The target is a thioredoxin family protein from Rhodospirillales, with the sequence: MRRLAIILALLPCLAAQAAWADELVMFERSGCSWCERWHREVGQAYPNSSESAQAPLRVVSLDRARPGDLKNLGPIRFTPTFVVIACGQEKGRITGYPGAMHFWGLLDSLLERPAAC

The starting antibody Fv, numbered sequentially along each chain (H: heavy, L: light; target residues unprefixed), is: VH: EVQLVESGGALVQPGRSLRLSCAASGFTLRNYIMHWVRQAPGKGLEWVSGILIKKGLIGYADSVKGRFTISRDNAKNSLYLQVNSLRAEDTALYYCVKDKLRVVDDGDIFLTMGYWGQGTLVTVSS VL: DIVMTQFPLSLPVTPGEPASISCRSSQSMPEDWRKLLFDWYLQKPGQSPQLLIYLVSYRASGVPDRFSGSGSGTDFTLKISRVEAEDVGVYYCMQSTPTHTFGQGTRLEIK

The two are predicted to dock like this:
């Protein structure tokens, strides 16, 4: 019980990261100039951001089959498209890249919304 | 409730400076995109500047670059616009504006200029 | 920079009649894989501007369904199917990709 309580305190930190961590999925395809612009303007800074700590980036190419855990997302008609996933469910999405300021503002607003889980 | 109250507008001579203030309440200023938008008397709207404090991102209209500076004071939850080297064409009612999140089809999200103050009047006249 | 041109600049309307306001941008966004950030704002007499339509055609909360927006490329239209007295004011189009540019405004008046 005390070792489980200490492990539970550490496990809630790890489980809270796993259970509370959102995921930012970026859908892209070859030849997408706005995707390249996102990578230059935002993508370089994203790994060191507080947003990435909450929602690690996963890049998914529409040129390949969609991963199974993402099959339930609705259609992705534009690239880039960014989907925030919490508890395996879409929390919201950003269609296209509206420039760095708008992207960060949208992402921060989306991350502040409560998860459905 | 979101409230934005502008102040600091005055009658000044060309070449002079003013600091416009926007007192914000009902939200944490740092976390949202804020704008200054101006309207010359009897004229249309012109975007002037925008800021996302959390990321240190700032934009200016070409007409004011190098003369205007947007800034803030987090302790006072206040936004500022320093307006330098004022010209007659800078005469306007200056609005403080906060973006509002919109959700549309398929969970898509966008930002719009959803909250506007009442404005503060700057008159530049010799 | 993008210039937004509105027509007409003044629009007198008889109550109950339809109204149509046009806005033309100086540049098109030809990429099909990016949504167009195009909004309409209404400034009623003595008031600050308020959002009316966003993303070309979405009505803001509380906006009556007699307001509709449409357009693509460089040409955008706001329609009011039946003008009411409360609709008086100045209508502005605005594009925010990537800079924010307003049209010069259309003054709608009851005649």
């Amino acid at each position: 019980m005390r070792r489980l309580a200490i492990i539970l305190a550490l496990l809630p930190c790890l489980a809270a990261q796993a259970a509370w961590a959102d995921e930012l999925v970026m859908f892209e395809r070859s030849g997408c100039s706005w995707c390249e612009r996102w990578h230059r303007e935002v993508g370089q800074a994203y790994p060191n951001s507080s947003e990435s700590a909450q929602a690690p980036l996963r890049v998914v190419s529409l040129d390949r089959a969609r991963p199974g855990d993402l099959k339930n997302l609705g259609p992705i008609r534009f690239t880039p498209t960014f989907v925030v996933i919490a508890c395996g469910q879409e929390k919201g999405r950003i269609t296209g890249y509206p420039g760095a300021m708008h992207f960060w503002g949208l992402l921060d607003s989306l991350l502040e919304r409560p998860a459905a889980c | 409730e979101v409230q934005l109250v502008e102040s600091g507008g005055a009658l000044v001579q060309p070449g002079r400076s003013l600091r416009l203030s926007c007192a914000a309440s009902g939200f944490t200023l740092r976390n949202y995109i804020m704008h200054w938008v101006r309207q010359a008397p009897g004229k249309g709207l012109e975007w002037v500047s925008g800021i996302l404090i959390k990321k240190g991102l700032i934009g200016y209209a070409d007409s004011v670059k190098g003369r205007f500076t947007i800034s803030r004071d987090n302790a006072k939850n206040s936004l500022y616009l320093q307006v330098n080297s004022l010209r007659a064409e800078d005469t306007a009612l200056y609005y403080c504006v906060k973006d509002k999140l919109r959700v549309v089809d398929d969970g898509d999200i966008f930002l719009t200029m959803g909250y506007w103050g009442q404005g503060t009047l700057v008159t530049v006249s010799s | 920079d993008i210039v937004m041109t509105q027509f007409p600049l003044s629009l007198p309307v008889t109550p109950g009649e339809p109204a149509s306001i046009s806005c033309r941008s100086s540049q098109s966004m030809p990429e099909d894989w990016r949504k167009l950030l195009f909004d309409w704002y209404l400034q009623k007499p003595g008031q600050s501007p308020q959002l009316l339509i966003y993303l070309v055609s979405y009505r803001a909360s509380g906006v009556p369904d007699r307001f509709s927006g449409s357009g693509s490329g460089t040409d955008f239209t706001l329609k009011i199917s039946r003008v009411e007295a409360e609709d008086v004011g100045v209508y502005y189009c605005m594009q925010s990709t990537p800079t924010h540019t307003f049209g010069q405004g259309t003054r709608l008046e009851i005649k």

All structures and binding effects described here are computed predictions rather than measurements.

The first round pairs H:I33F with L:R34S and counts as a loss for predicted binding. H:I33, in CDR-H1, lies against M101, H102 and G105 of a target helix, whereas the bulkier phenylalanine reaches only M101. L:R34 merely grazes F78, so poor fit of the ring is the likelier cause, although the substitutions are not tested separately.

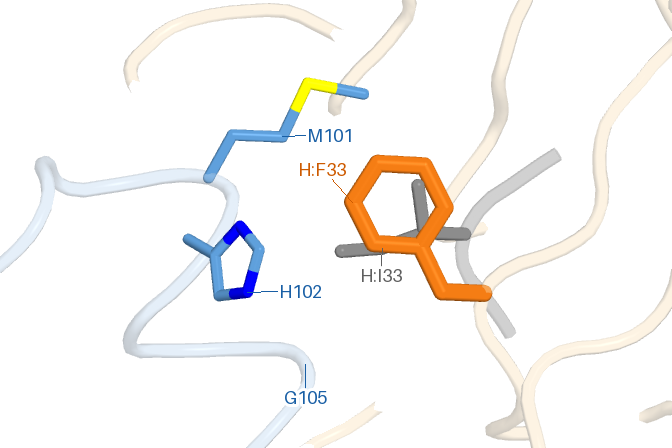
H:I33F beside target M101, H102 and G105, with the old side chain gray, the new one orange and target residues blue. Here and below, any dashes link polar atoms that lie close in one sampled model; the text follows the consensus of the predictions, so the two can differ.

If H:I33L and H:I51S are introduced instead, binding is expected to weaken sharply. Leucine also retains only M101, despite matching isoleucine in size, which suggests that branching matters here. H:51 hardly meets the target in either form, but serine might support CDR-H2 less well.

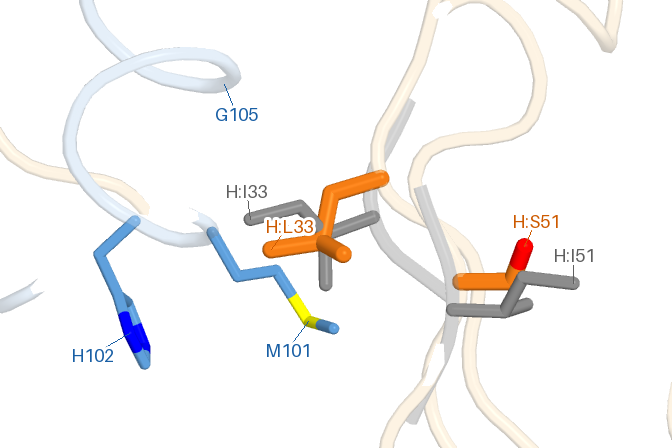
H:I33L and H:I51S with target M101, H102 and G105.

The binder bearing H:L52F and H:D106G is predicted to outperform the parent, and replaces it. In CDR-H2, phenylalanine extends leucine's contact with W104 to M101 and G105, plausibly covering the surface left open by glycine's lack of a side chain. H:106 stays marginal to E90 and R93, while L:L36 gains contact with F78. Either substitution may contribute.

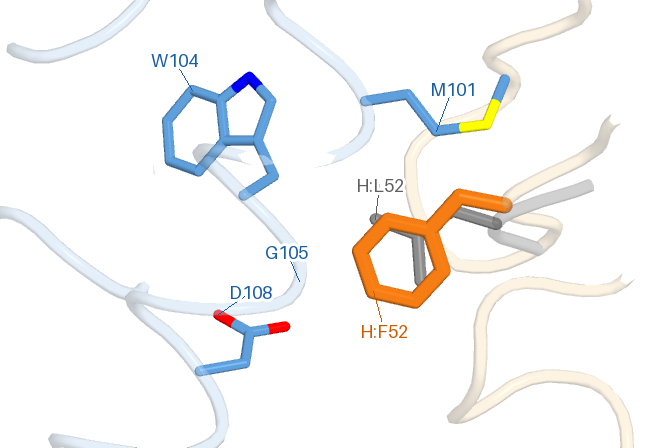
H:L52F with target M101, W104, G105 and D108.

The net result of H:G59F with H:L111F is essentially unaffected predicted binding, so neither is kept. H:F59 rests on M101, and H:F111, in CDR-H3, adds G105 to leucine's contacts with H102 and L106. H:D99 gains a hydrogen bond to H102, but the light chain loses contacts with W34 and F78, perhaps offsetting these gains.

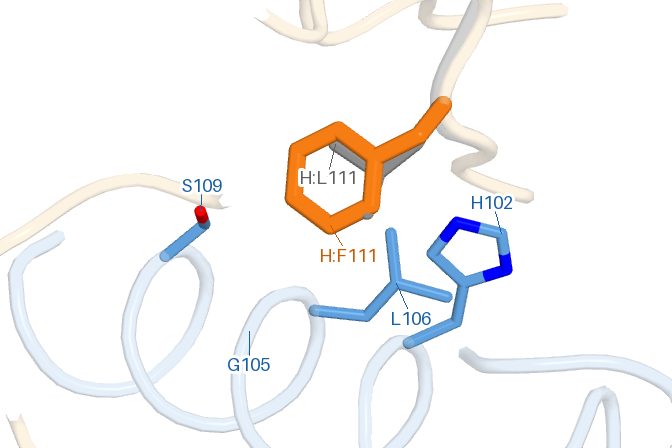
H:L111F with target H102, G105, L106 and S109.

Modelling H:I51L with H:L57H suggests much poorer binding. H:L57 covers a nonpolar patch formed by A100, M101 and W104, of which the more polar histidine keeps only W104. H:51 loses its faint contact with M101, and H:I109 parts from I94. Uncovering the patch is a plausible cause, though a cost from altering H:I51 cannot be excluded.

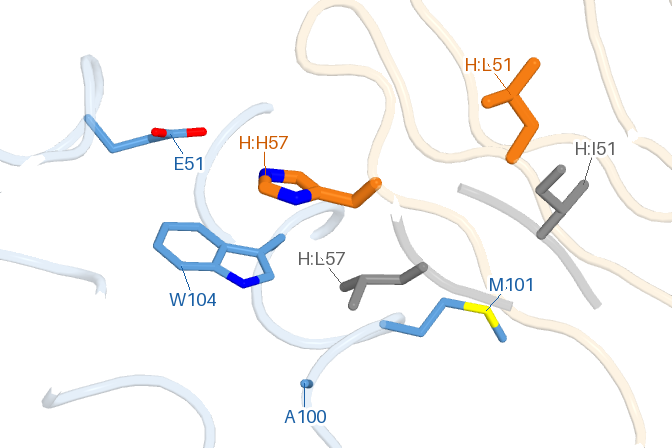
H:L57H and H:I51L with target E51, A100, M101 and W104.

The combination of H:K54L, H:K55I and H:D108L counts as a heavy loss for predicted binding. In the parent, H:K54 and H:K55 form salt bridges with the target's D108 and E51, respectively, while H:D108 lies against R93 and hydrogen-bonds to T95. Aliphatic side chains can make none of these polar bonds. The variant cannot be placed reliably on the target, however, so its own contacts are unknown.

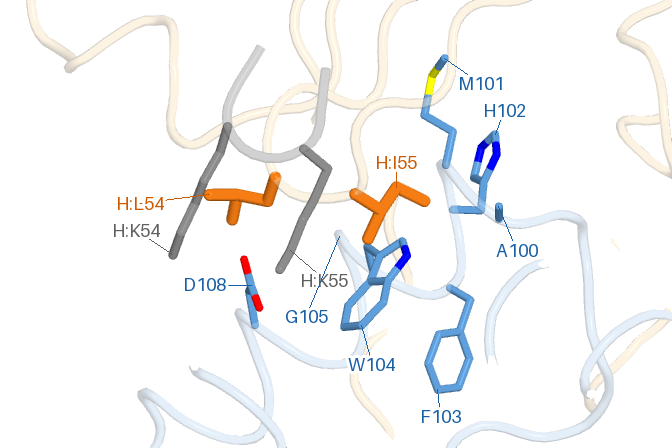
H:K55I and H:K54L, laid onto the parent's pose, near target M101, W104 and D108.

If H:K55E and H:L101R enter the parent, binding is expected to weaken greatly. Glutamate preserves the contact with W104 but replaces the salt bridge with a negative charge close to the target's E51 and D108, making repulsion the likely explanation. In CDR-H3, arginine exchanges leucine's packing against S109 for a hydrogen bond, whose separate effect is unknown.

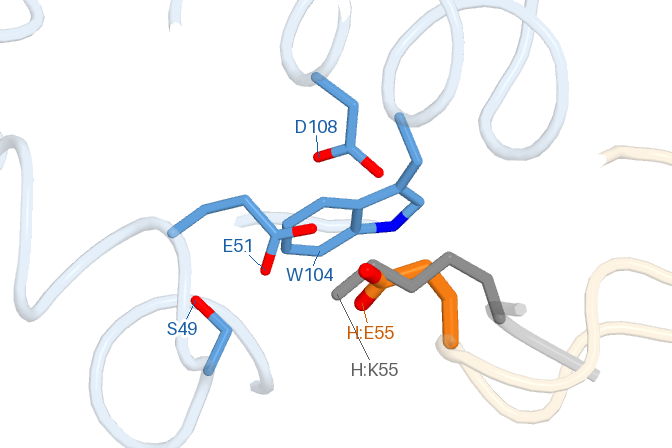
H:K55E with target S49, E51, W104 and D108.

The binder carrying H:L57I and H:I58V outperforms the parent in prediction, and both substitutions go forward. Isoleucine covers A100, M101 and W104 just as leucine does, and H:58 loses a glancing contact with M101. H:F52 now meets the target's D108, hinting at a small adjustment of the loop, but the contacts do not clearly explain the gain.

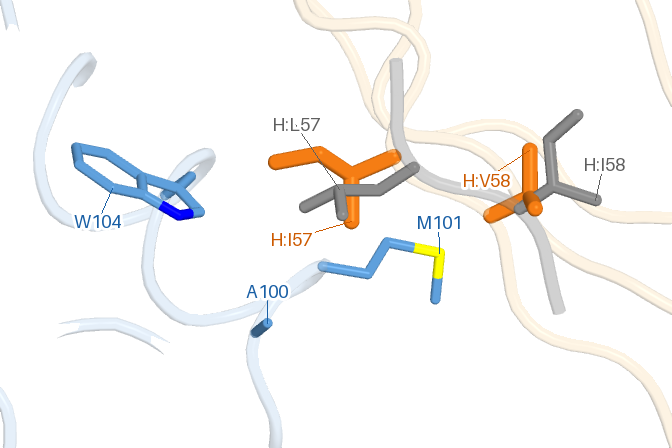
H:L57I and H:I58V with target A100, M101 and W104.

Together, H:I33M, H:F52W and H:I109W give far poorer predicted binding. Methionine retains M101 and H102, and H:W52 keeps its packing while adding a hydrogen bond to the target's D108. H:W109 preserves the backbone hydrogen bond to R93 and the contact with L110, but trades I94 and L106 for S109 and R113, as H:L101 loses S109. The combined bulk may be more than the interface accommodates.

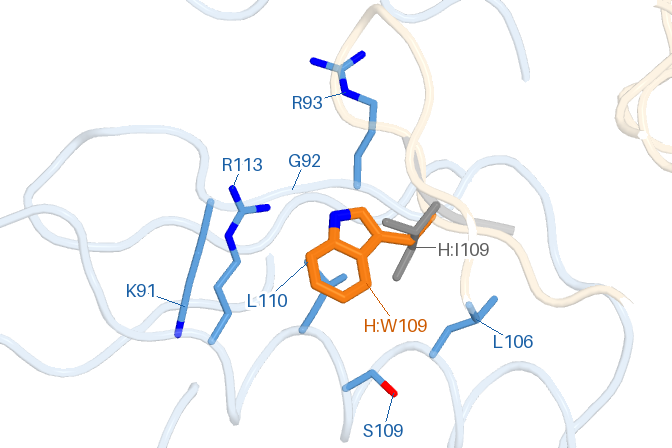
H:I109W with target R93, L106, S109, L110 and R113.

Modelling L:D32P with L:H100S points to poorer binding. Proline in CDR-L1 settles against F78, which aspartate only brushes, but L:W33 loses P98 and L:L36 loses F78, possibly because proline constrains the loop. In CDR-L3, serine gives up histidine's slight contact with H102. The parent stands.

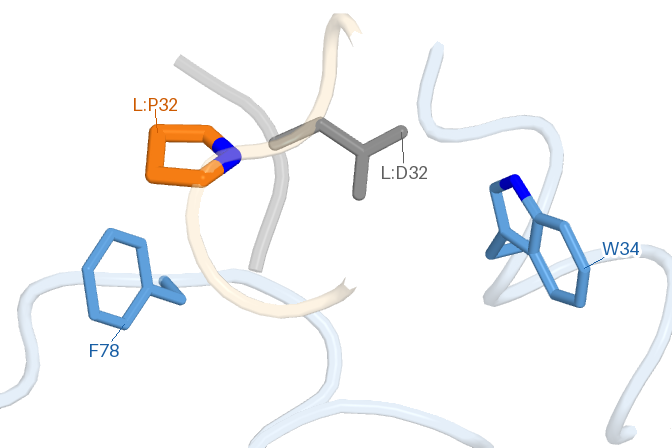
L:D32P with target W34 and F78.

The round combining H:Y32S, H:F52N and H:I109V counts as a win for predicted binding and supplies the new parent. Asparagine gives up the ring's contacts with target W104, G105 and D108, instead lying against M101 and hydrogen-bonding to its backbone. Valine loses I94 but keeps L106, L110 and the backbone bond to R93. H:32 makes no stable contact before or after. A well-placed hydrogen bond may outweigh broad packing, although no substitution is isolated.

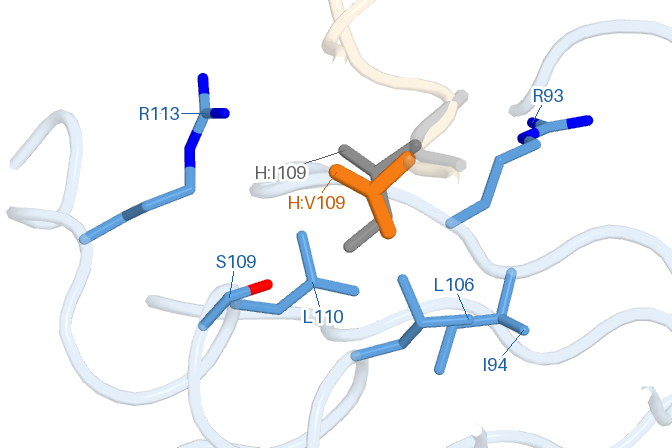
H:I109V with target R93, I94, L106 and L110.

If H:D108S and H:V109L are added, binding is expected to stay about the same, and the parent is retained. Serine keeps the hydrogen bond to T95 without resting on R93, suggesting that charge is dispensable at H:108. Leucine holds R93 and L110 while exchanging L106 for S109 and R113. Tryptophan makes the same contacts, so that shift alone is unlikely to explain its round.

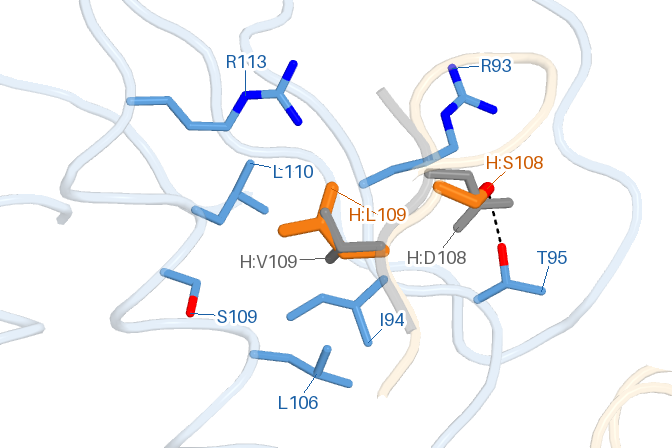
H:V109L and H:D108S with target R93, T95, L106, S109, L110 and R113.

The binder bearing H:I33R, H:D108Y and H:L111A is predicted to underperform the parent. Arginine leaves M101 and H102 for G105, and alanine is too short to maintain leucine's packing against H102 and L106. Tyrosine contacts both R93 and T95, with its hydrogen bond now directed to R93. Reduced nonpolar coverage of the helix may account for the decline.

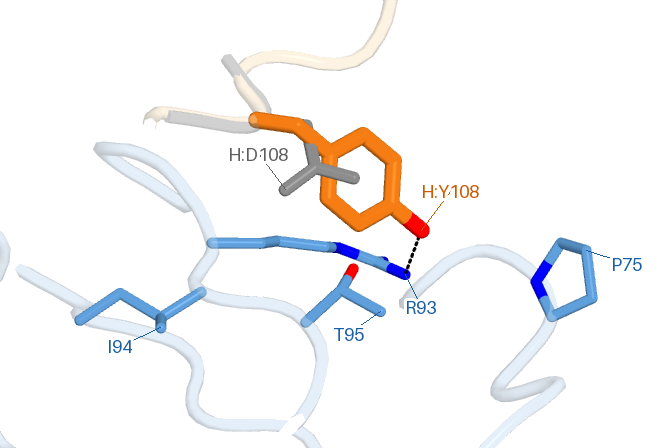
H:D108Y with target P75, R93, I94 and T95.

On balance, H:I33V with H:V103I leaves predicted binding unaffected, and neither is adopted. H:103 remains at the fringe of R113. H:V33 loses H102 and touches only M101, as phenylalanine and leucine do, so that lost contact does not by itself explain their results. The β-branching shared by valine and isoleucine may matter more.

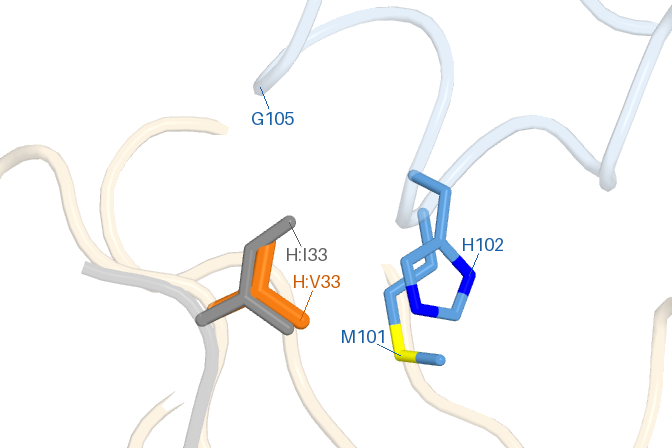
H:I33V with target M101, H102 and G105.

The best design is therefore that of the eleventh round, carrying H:Y32S, H:L52N, H:L57I, H:I58V, H:D106G and H:I109V relative to the start. It is predicted to bind far better than the starting Fv, through a confidently modelled interface. Its sequence is: VH: EVQLVESGGALVQPGRSLRLSCAASGFTLRNSIMHWVRQAPGKGLEWVSGINIKKGIVGYADSVKGRFTISRDNAKNSLYLQVNSLRAEDTALYYCVKDKLRVVDGGDVFLTMGYWGQGTLVTVSS VL: DIVMTQFPLSLPVTPGEPASISCRSSQSMPEDWRKLLFDWYLQKPGQSPQLLIYLVSYRASGVPDRFSGSGSGTDFTLKISRVEAEDVGVYYCMQSTPTHTFGQGTRLEIK

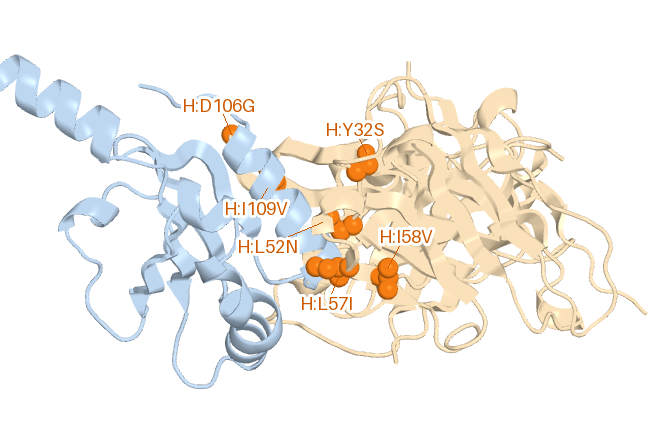
The final complex, with the target pale blue, the binder pale orange and side chains differing from the start as orange spheres.

The predictions favor a binder that covers the target helix from A100 to L110 with moderately sized nonpolar side chains: isoleucine or valine at H:33, isoleucine at H:57, an aliphatic residue at H:109, and leucine at H:111, where phenylalanine also appears tolerated. Polar contacts surround this patch. Lysines at H:54 and H:55 face the target's E51 and D108, H:N52 bonds to the backbone of M101, and H:D99 bonds to H102. CDR-H3 also engages the target strand, through backbone bonds from H:G107 and H:V109 to R93 and a small polar side chain at H:108 that reaches T95. The light chain contributes chiefly the aromatic L:W33, against W34, F78 and G96 to P98.

The predictions disfavor removing the lysine pair or placing an acid at H:55, putting histidine at H:57, shortening H:111 to alanine, abandoning β-branching at H:33, introducing tryptophans at both H:52 and H:109, and possibly altering H:I51 or placing proline at L:32. Because every round changes more than one residue, each of these preferences remains an inference.